Student: The target is a Mog1p/PsbP-like protein from Coemansia. The site mixes greasy strand side chains and scattered charges with loops rich in proline and glycine. How does a nanobody cover that carbon while satisfying the polar groups?

Target: MDDQEAMHVTLVKYESGLGVPGIMPPQISNSVEISAAPNGGQIVRQTFENNRPGSKQTGELSVDSAATVLNLVTQLTALPVSSERGGPDVFGANTVVLVRQGKQVVWGYNPGAGCTAGPDAETEFTVSSDHKAQFAEIISNIYQAGETAL

Starting nanobody: QVQLQESGGGLEQAGDSLRLSCAASGLTSDDDGYGWFRQAPGKEREFVAYIDVRLGLTYYTNSVKGRFTISRDNAKNTVYLQMNSLKPEDTAVYYCARAEGIVYGTKPEDYDYWGQGTQVTVSS

Predicted starting complex, target first:
Amino acid sequence: MDDQEAMHVTLVKYESGLGVPGIMPPQISNSVEISAAPNGGQIVRQTFENNRPGSKQTGELSVDSAATVLNLVTQLTALPVSSERGGPDVFGANTVVLVRQGKQVVWGYNPGAGCTAGPDAETEFTVSSDHKAQFAEIISNIYQAGETAL
Amino acid sequence: QVQLQESGGGLEQAGDSLRLSCAASGLTSDDDGYGWFRQAPGKEREFVAYIDVRLGLTYYTNSVKGRFTISRDNAKNTVYLQMNSLKPEDTAVYYCARAEGIVYGTKPEDYDYWGQGTQVTVSS
């Protein structure tokens, strides 16, 4: 599969600390990278223990699973995000998401960079409860579709 | 083997800005991460900032949040530390480090390769 013609979605699931100020860095549970195109795809899943890599699993997505992932990525990229500042995990799903086409990032959600709001920060980036639920469901469905190949 | 070369250190006054660079050469992986550490005289190396190559995940020690920004240019295999609003307590030798396999490494023992360091001195 040619990387430049496939969509790549990377999910990083956290156990703790995403978007939370503190004295300890965030703790990663696992990461999943899925490449998907109309003719199929691949998944790589990496577990972590104390932010060090554990087991690694790979698999091939069926045409049906890849199509499901492509549809879910389309839904995901329609959600609102702010990319200019770090901050709290406004979707509340403990998940960083990066979507690439080839090597180019086309959508992403990466809270917790530790940026502070400016002096006029009465406004803060928030999302509706409907968008939170949509994000959580889309992420869960992407995991489910990809993990059937493992 | 990865080799790291820091540059950009110097003498600044409090409130000034300075940008450090760290160029990596040799066999590298997108699964690696970079850290900046600093060491003041008589102290142990302390963590400053982290960035991973693939995703750009970042983490900062509390004393530099909002003032320092780590960034990367993967095409040049280079990592930067933009240091704004410098304070005398930022005076130290700054080291670039690269870790294979760990994410959010905050301890020196988490890192596999180290640069030789660049001096940053901030006078009041």

Tutor: We can compare edits, each made to the best design so far, the parent. Every structure and binding outcome here is predicted, and none is measured. Numbering runs sequentially along each chain, with no antibody scheme.

Student: Take binder edits R54S, L57Q, Y59D and Y104L. On the target, R54 salt-bridges E33, L57 touches V96, Y59 hydrogen-bonds the G22 and M24 backbone, and Y104 hydrogen-bonds Y14. Is affinity likely to rise or fall?

Tutor: Likely to fall sharply, with no reliable pose. Removing several polar links together may be too much, though no single edit can be blamed.

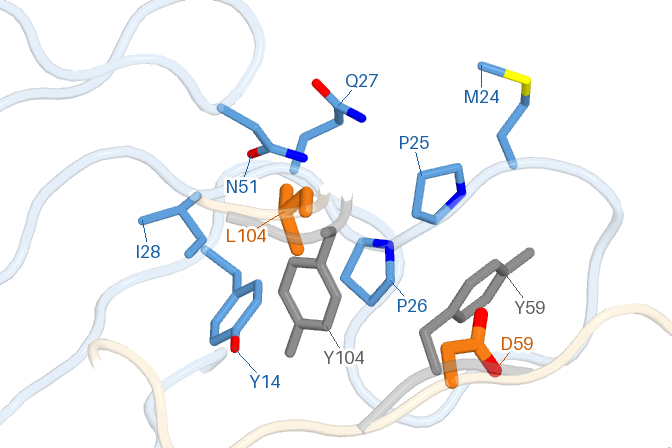
Y104L and Y59D overlaid on the parent's pose near target Y14, M24 and P26, with old side chains gray, new ones orange and target residues blue. Only one of the repeated predictions is pictured each time, with dashes for its possible hydrogen bonds; only those that persist from model to model count as bonds in the text.

Student: Now L55Y and G101D. L55 rests on target T10 and L98, while G101 only grazes the area around R52. The consequence?

Tutor: Improvement, as predicted. Y55 covers target T10 and V12 and hydrogen-bonds S31. D101 salt-bridges target R52 and adds a backbone hydrogen bond to it. Binder T58 also bonds to the target's G112 backbone. Either edit could help by supplying a polar partner, and both carry forward.

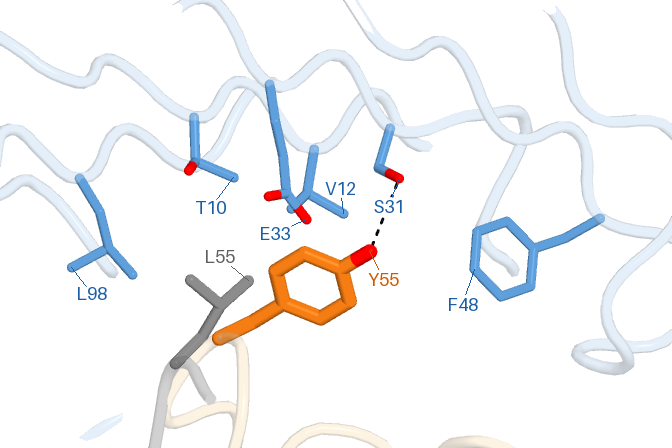
L55Y among target T10, V12 and S31.

Student: Do R54H, T58N, V103Y and Y104L improve binding? On the target, R54 pairs with E33, T58 bonds to G112, V103 touches I28 and F48, and Y104 bonds to Y14.

Tutor: Yes, predicted binding goes up. H54 hydrogen-bonds target E33, and N58 hydrogen-bonds N110. Y103 keeps the backbone bonding to target N51 and reaches P53, while L104 sits against Y14, P26 and I28. Broader packing may outweigh the lost salt bridges, including binder D110's with target R52. This becomes the parent, with the credit shared.

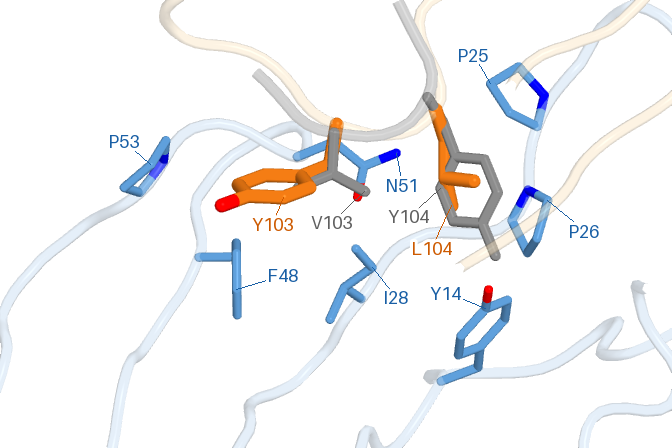
Y104L and V103Y near target Y14, I28, F48 and P53.

Student: Classify G56A, Y59F, Y103V and L104V. G56's backbone bonds to target N110, Y59 to the G22 and M24 backbone, and Y103 and L104 both touch I28.

Tutor: Predicted binding is greatly decreased, and no pose is dependable. Phenylalanine lacks tyrosine's hydroxyl and the valines have less reach, so both bonding and packing may suffer.

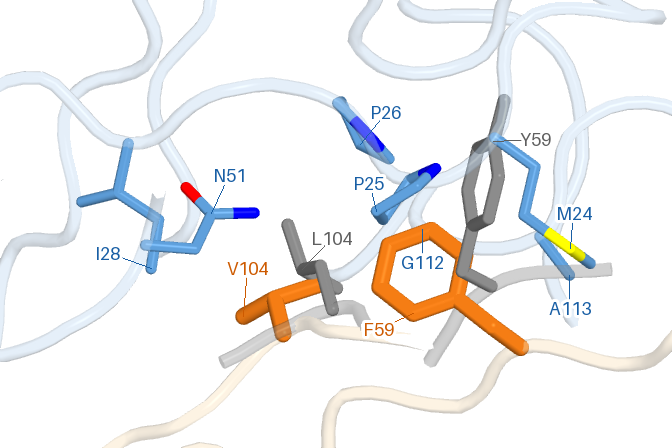
Y59F and L104V near target M24, P26 and I28.

Student: Do D101N and Y103G weaken the interaction? D101's backbone bonds to target R52, and Y103 covers I28, F48 and P53.

Tutor: Yes, severely in the prediction, which leaves the placement uncertain. Glycine probably uncovers that hydrophobic patch and loosens CDR3, while asparagine removes a negative charge near target R52.

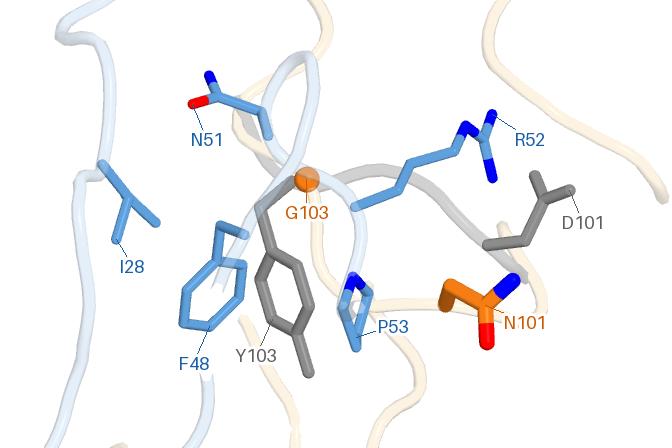
Y103G and D101N near target I28, F48 and R52.

Student: Assess Y55L, I102G, Y103V and L104Y. Y55 bonds to target S31, I102 lies against N51 and R52, and Y103 and L104 share I28.

Tutor: A large loss is expected, without a credible pose. Three edits restore starting residues, so they may undo earlier gains, while glycine strips away I102's packing.

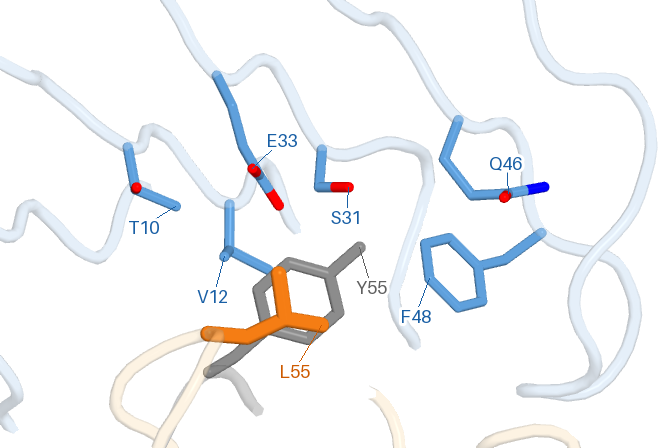
Y55L near target T10, V12 and S31.

Student: A verdict on Y55L, G56A, L57S and N58K? On the target, Y55 bonds to S31, G56 and N58 bond to N110, and L57 covers V12, Y14 and V96.

Tutor: Decline, and a steep predicted one, with the pose unresolved. Serine offers little to a greasy patch, and lysine is a poor copy of asparagine's short amide, so CDR2 may lose several holds.

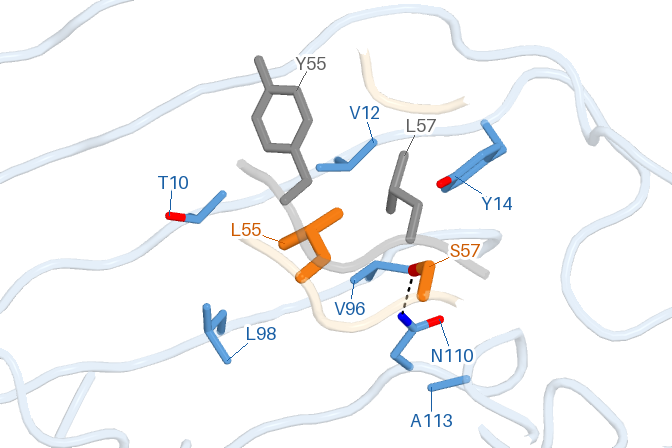
Y55L and L57S near target V12, Y14 and V96.

Student: Do N58Q, Y59N, I102L and Y103I help? N58 bonds to target N110, Y59 lines the P21 to P26 loop, I102 touches N51 and R52, and Y103 reaches P53.

Tutor: No, modelled binding is far worse. Q58 and N59 hardly reach the target, L102 loses N51, and I103 loses P53. Binder Y60 also gives up its bonds to target G22 and G114. Binder N62 gains a hydrogen bond and D110 regains its salt bridge, but these apparently cannot replace the grip on the loops.

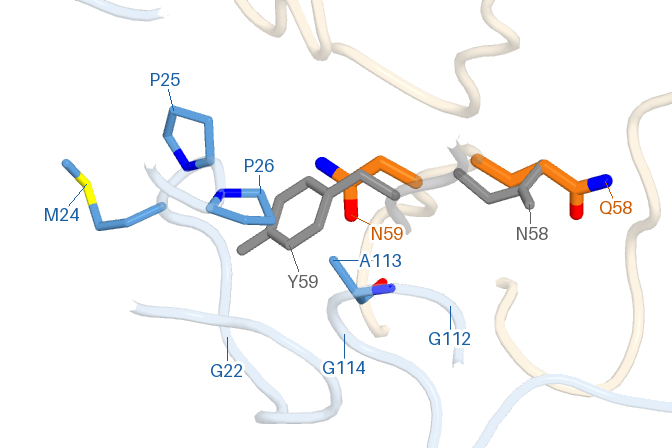
Y59N and N58Q near target P25, P26, G112 and A113.

Student: Classify Y55F, Y59F, I102T and Y103F. Y55 bonds to target S31, Y59 to the loop backbone, I102 touches R52, and Y103 covers F48.

Tutor: Heavily decreased, by prediction, with no trustworthy pose. The rings survive, which suggests the hydroxyls at binder 55 and 59 matter, though the smaller, polar T102 could also be responsible.

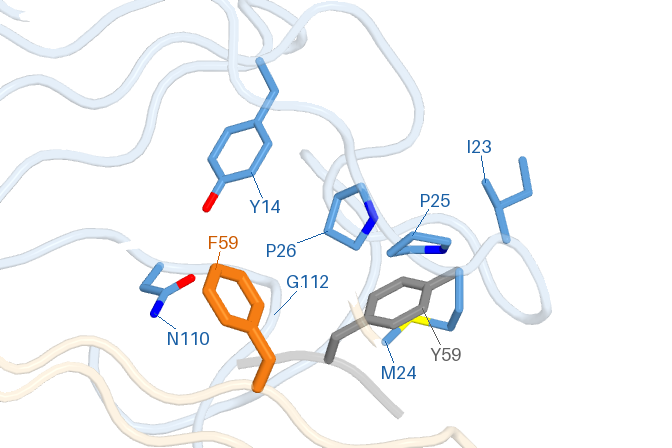
Y59F near target M24, P25 and P26.

Student: Do Y59T and D101W weaken it? Y59 rests on target P25 and P26, and D101 bonds to R52.

Tutor: Yes, the predicted loss is large, and no pose is convincing. Threonine has a hydroxyl but probably cannot carry it as far as tyrosine does, and tryptophan may crowd CDR3.

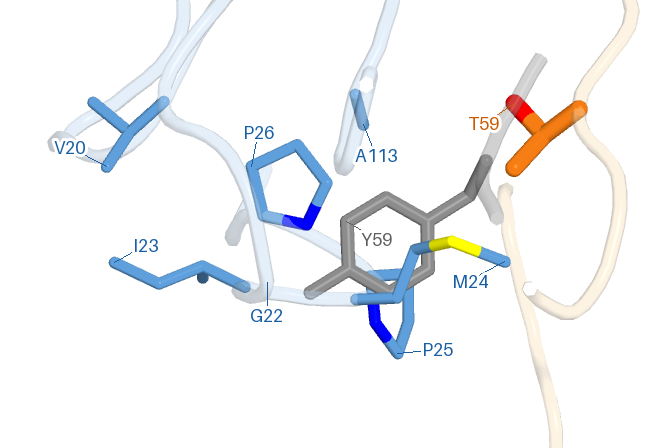
Y59T near target G22, M24 and P26.

Student: Gain or loss for Y59A and D101I, which replace those same partners of the target's proline loop and R52?

Tutor: Likely a major loss, again without a settled pose. Alanine offers neither ring nor hydroxyl, and isoleucine drops the charge. Because both positions change, their shares stay unclear.

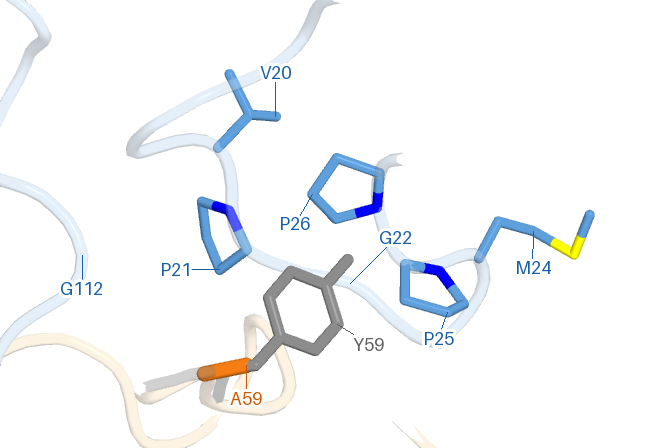
Y59A overlaid on the parent's pose near target G22, M24 and P26.

Student: A verdict on Y55P, G56A, L57I and I102L? On the target, Y55 covers T10 and F48, G56 bonds to N110, L57 touches V96, and I102 touches N51.

Tutor: Decline, predicted to be severe, with no firm placement. Proline and alanine restrict the backbone and may distort the CDR2 turn, masking any effect of the subtler swaps.

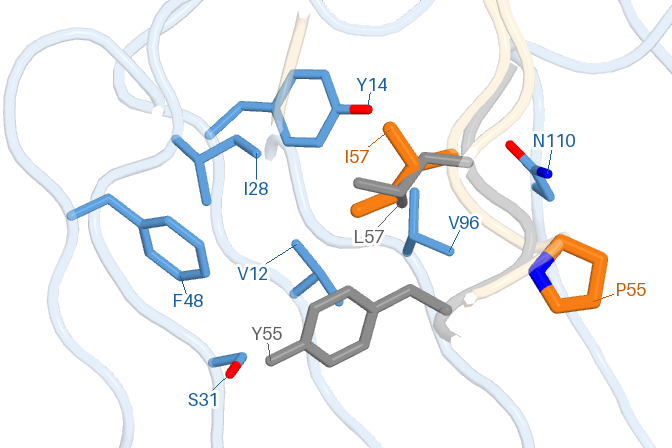
Y55P and L57I overlaid on the parent's pose near target V12, F48 and V96.

Student: Is binding better with Y55F, G56D, I102L and T106Q? Y55 bonds to target S31, G56 to N110 and T106 to the I23 backbone, while I102 touches R52.

Tutor: No, it is computed to be much worse, and the pose is in doubt. F55 cannot make the hydroxyl bond, and the larger residues at 56 and 106 may not fit.

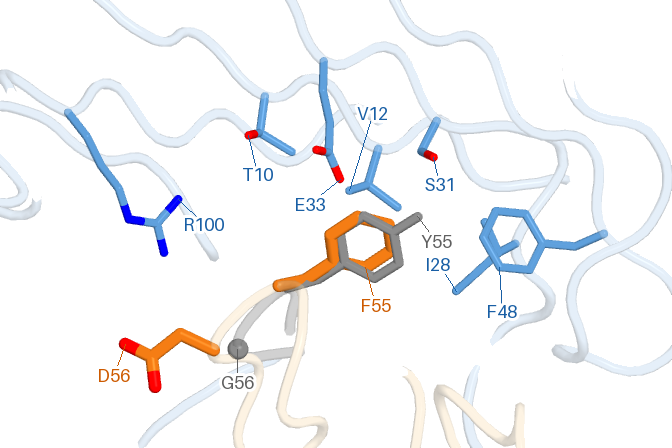
Y55F and G56D near target V12, S31 and E33.

Student: Classify L104W and T106S. L104 nestles against target Y14, P26 and I28, and T106 against I23 and P25.

Tutor: Strongly decreased in the prediction, with no reliable pose. Tryptophan may overfill the leucine's space, while serine keeps a hydroxyl but loses a methyl that could help packing.

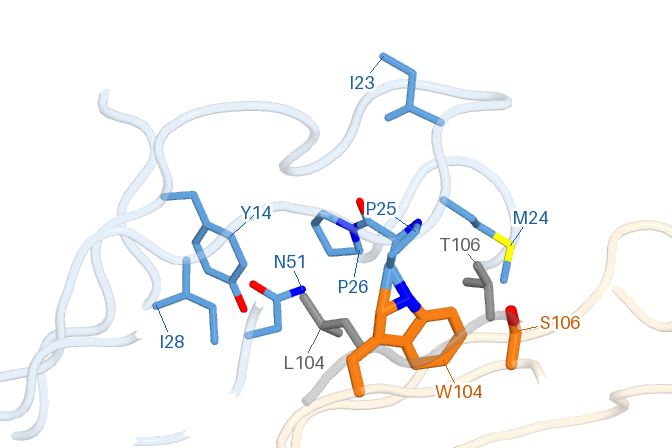
L104W and T106S near target Y14, I23, P25 and I28.

Student: Do L57T, N58A, D101S and T106N weaken the interaction? On the target, L57 covers V12, Y14 and V96, N58 bonds to N110, D101 to R52, and T106 to I23.

Tutor: Yes, the expected drop is large, and the placement unclear. Less hydrophobic cover at 57 and a missing amide at 58 are plausible contributors.

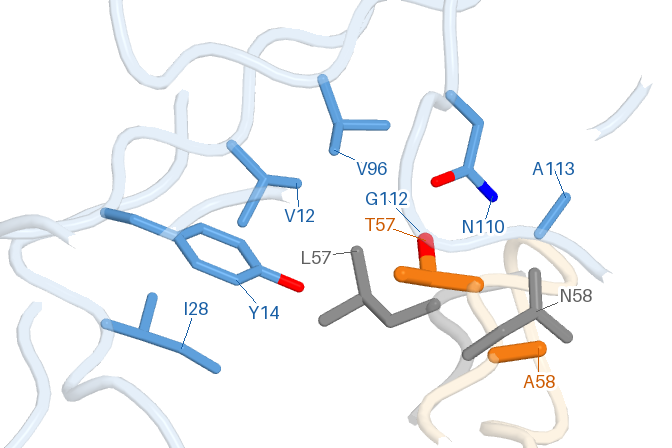
L57T and N58A overlaid on the parent's pose near target V12, V96 and N110.

Student: Assess H54Y, Y55N, L57W and T106F. H54 bonds to target E33, Y55 to S31 and T106 to I23, and L57 touches Y14.

Tutor: Likely to lose much of its affinity, with no believable pose. The added bulk may clash, while asparagine probably leaves the strand surface under Y55 exposed.

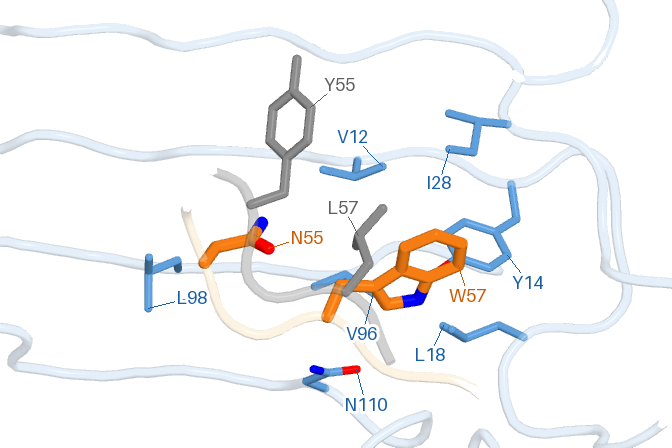
Y55N and L57W near target V12, Y14 and V96.

Student: A verdict on G56S and T106A? G56's backbone bonds to target N110, and T106 bonds to I23 and touches P25.

Tutor: Decline, a large one as modelled. S56 only brushes target N110, and A106 keeps P25 but loses I23. Unedited binder residues suffer too: N58 loses target N110 and G112, and Y59 loses P21. That suggests small edits can shift the neighbouring contacts.

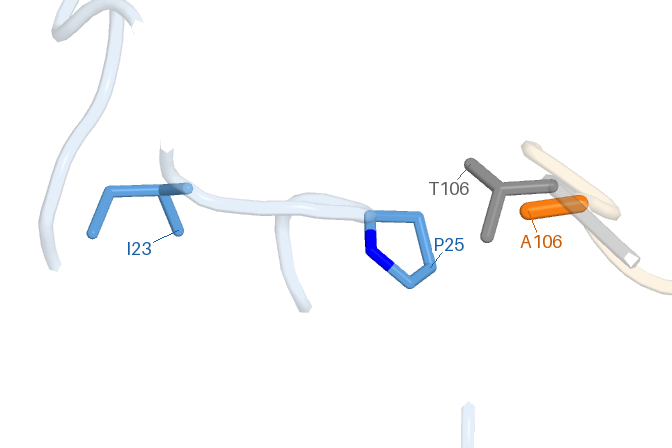
T106A beside target I23 and P25.

Student: Which design comes out best overall?

Tutor: The one carrying R54H, L55Y, T58N, G101D, V103Y and Y104L. It has a confident modelled interface and is predicted to bind far better than the start.

Final nanobody: QVQLQESGGGLEQAGDSLRLSCAASGLTSDDDGYGWFRQAPGKEREFVAYIDVHYGLNYYTNSVKGRFTISRDNAKNTVYLQMNSLKPEDTAVYYCARAEDIYLGTKPEDYDYWGQGTQVTVSS

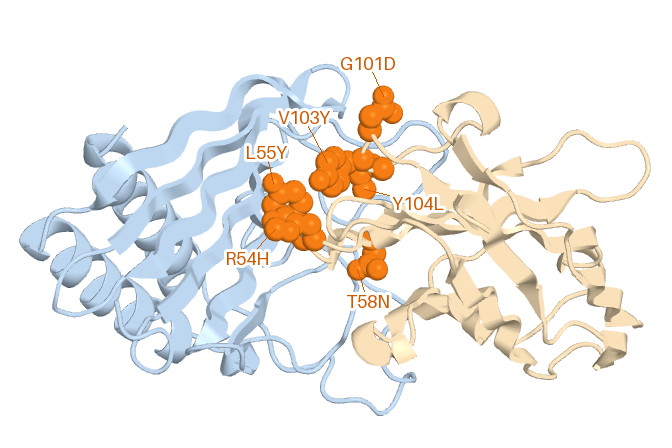
The final complex, with the target pale blue, the binder pale orange and side chains that differ from the start as orange spheres.

Student: So what does this target want?

Tutor: In CDR2, the predictions favor tyrosines that both pack and hydrogen-bond: Y55 on the target's strands at S31, and Y59 along its proline-rich loop. They also favor H54 facing target E33, G56 and N58 at N110, and L57 over V12, Y14 and V96. Binder framework residues, notably Y60, add loop contacts.

In CDR3, they favor D101 and I102 beside target R52, aromatic Y103 over I28, F48 and P53, medium-sized L104 against Y14 and P26, and T106 bonding to I23.

They disfavor variants that remove those hydroxyls, shrink the packing residues, replace G56 or add large rings at 57, 101, 104 or 106. Since every variant combines edits, each preference remains an inference.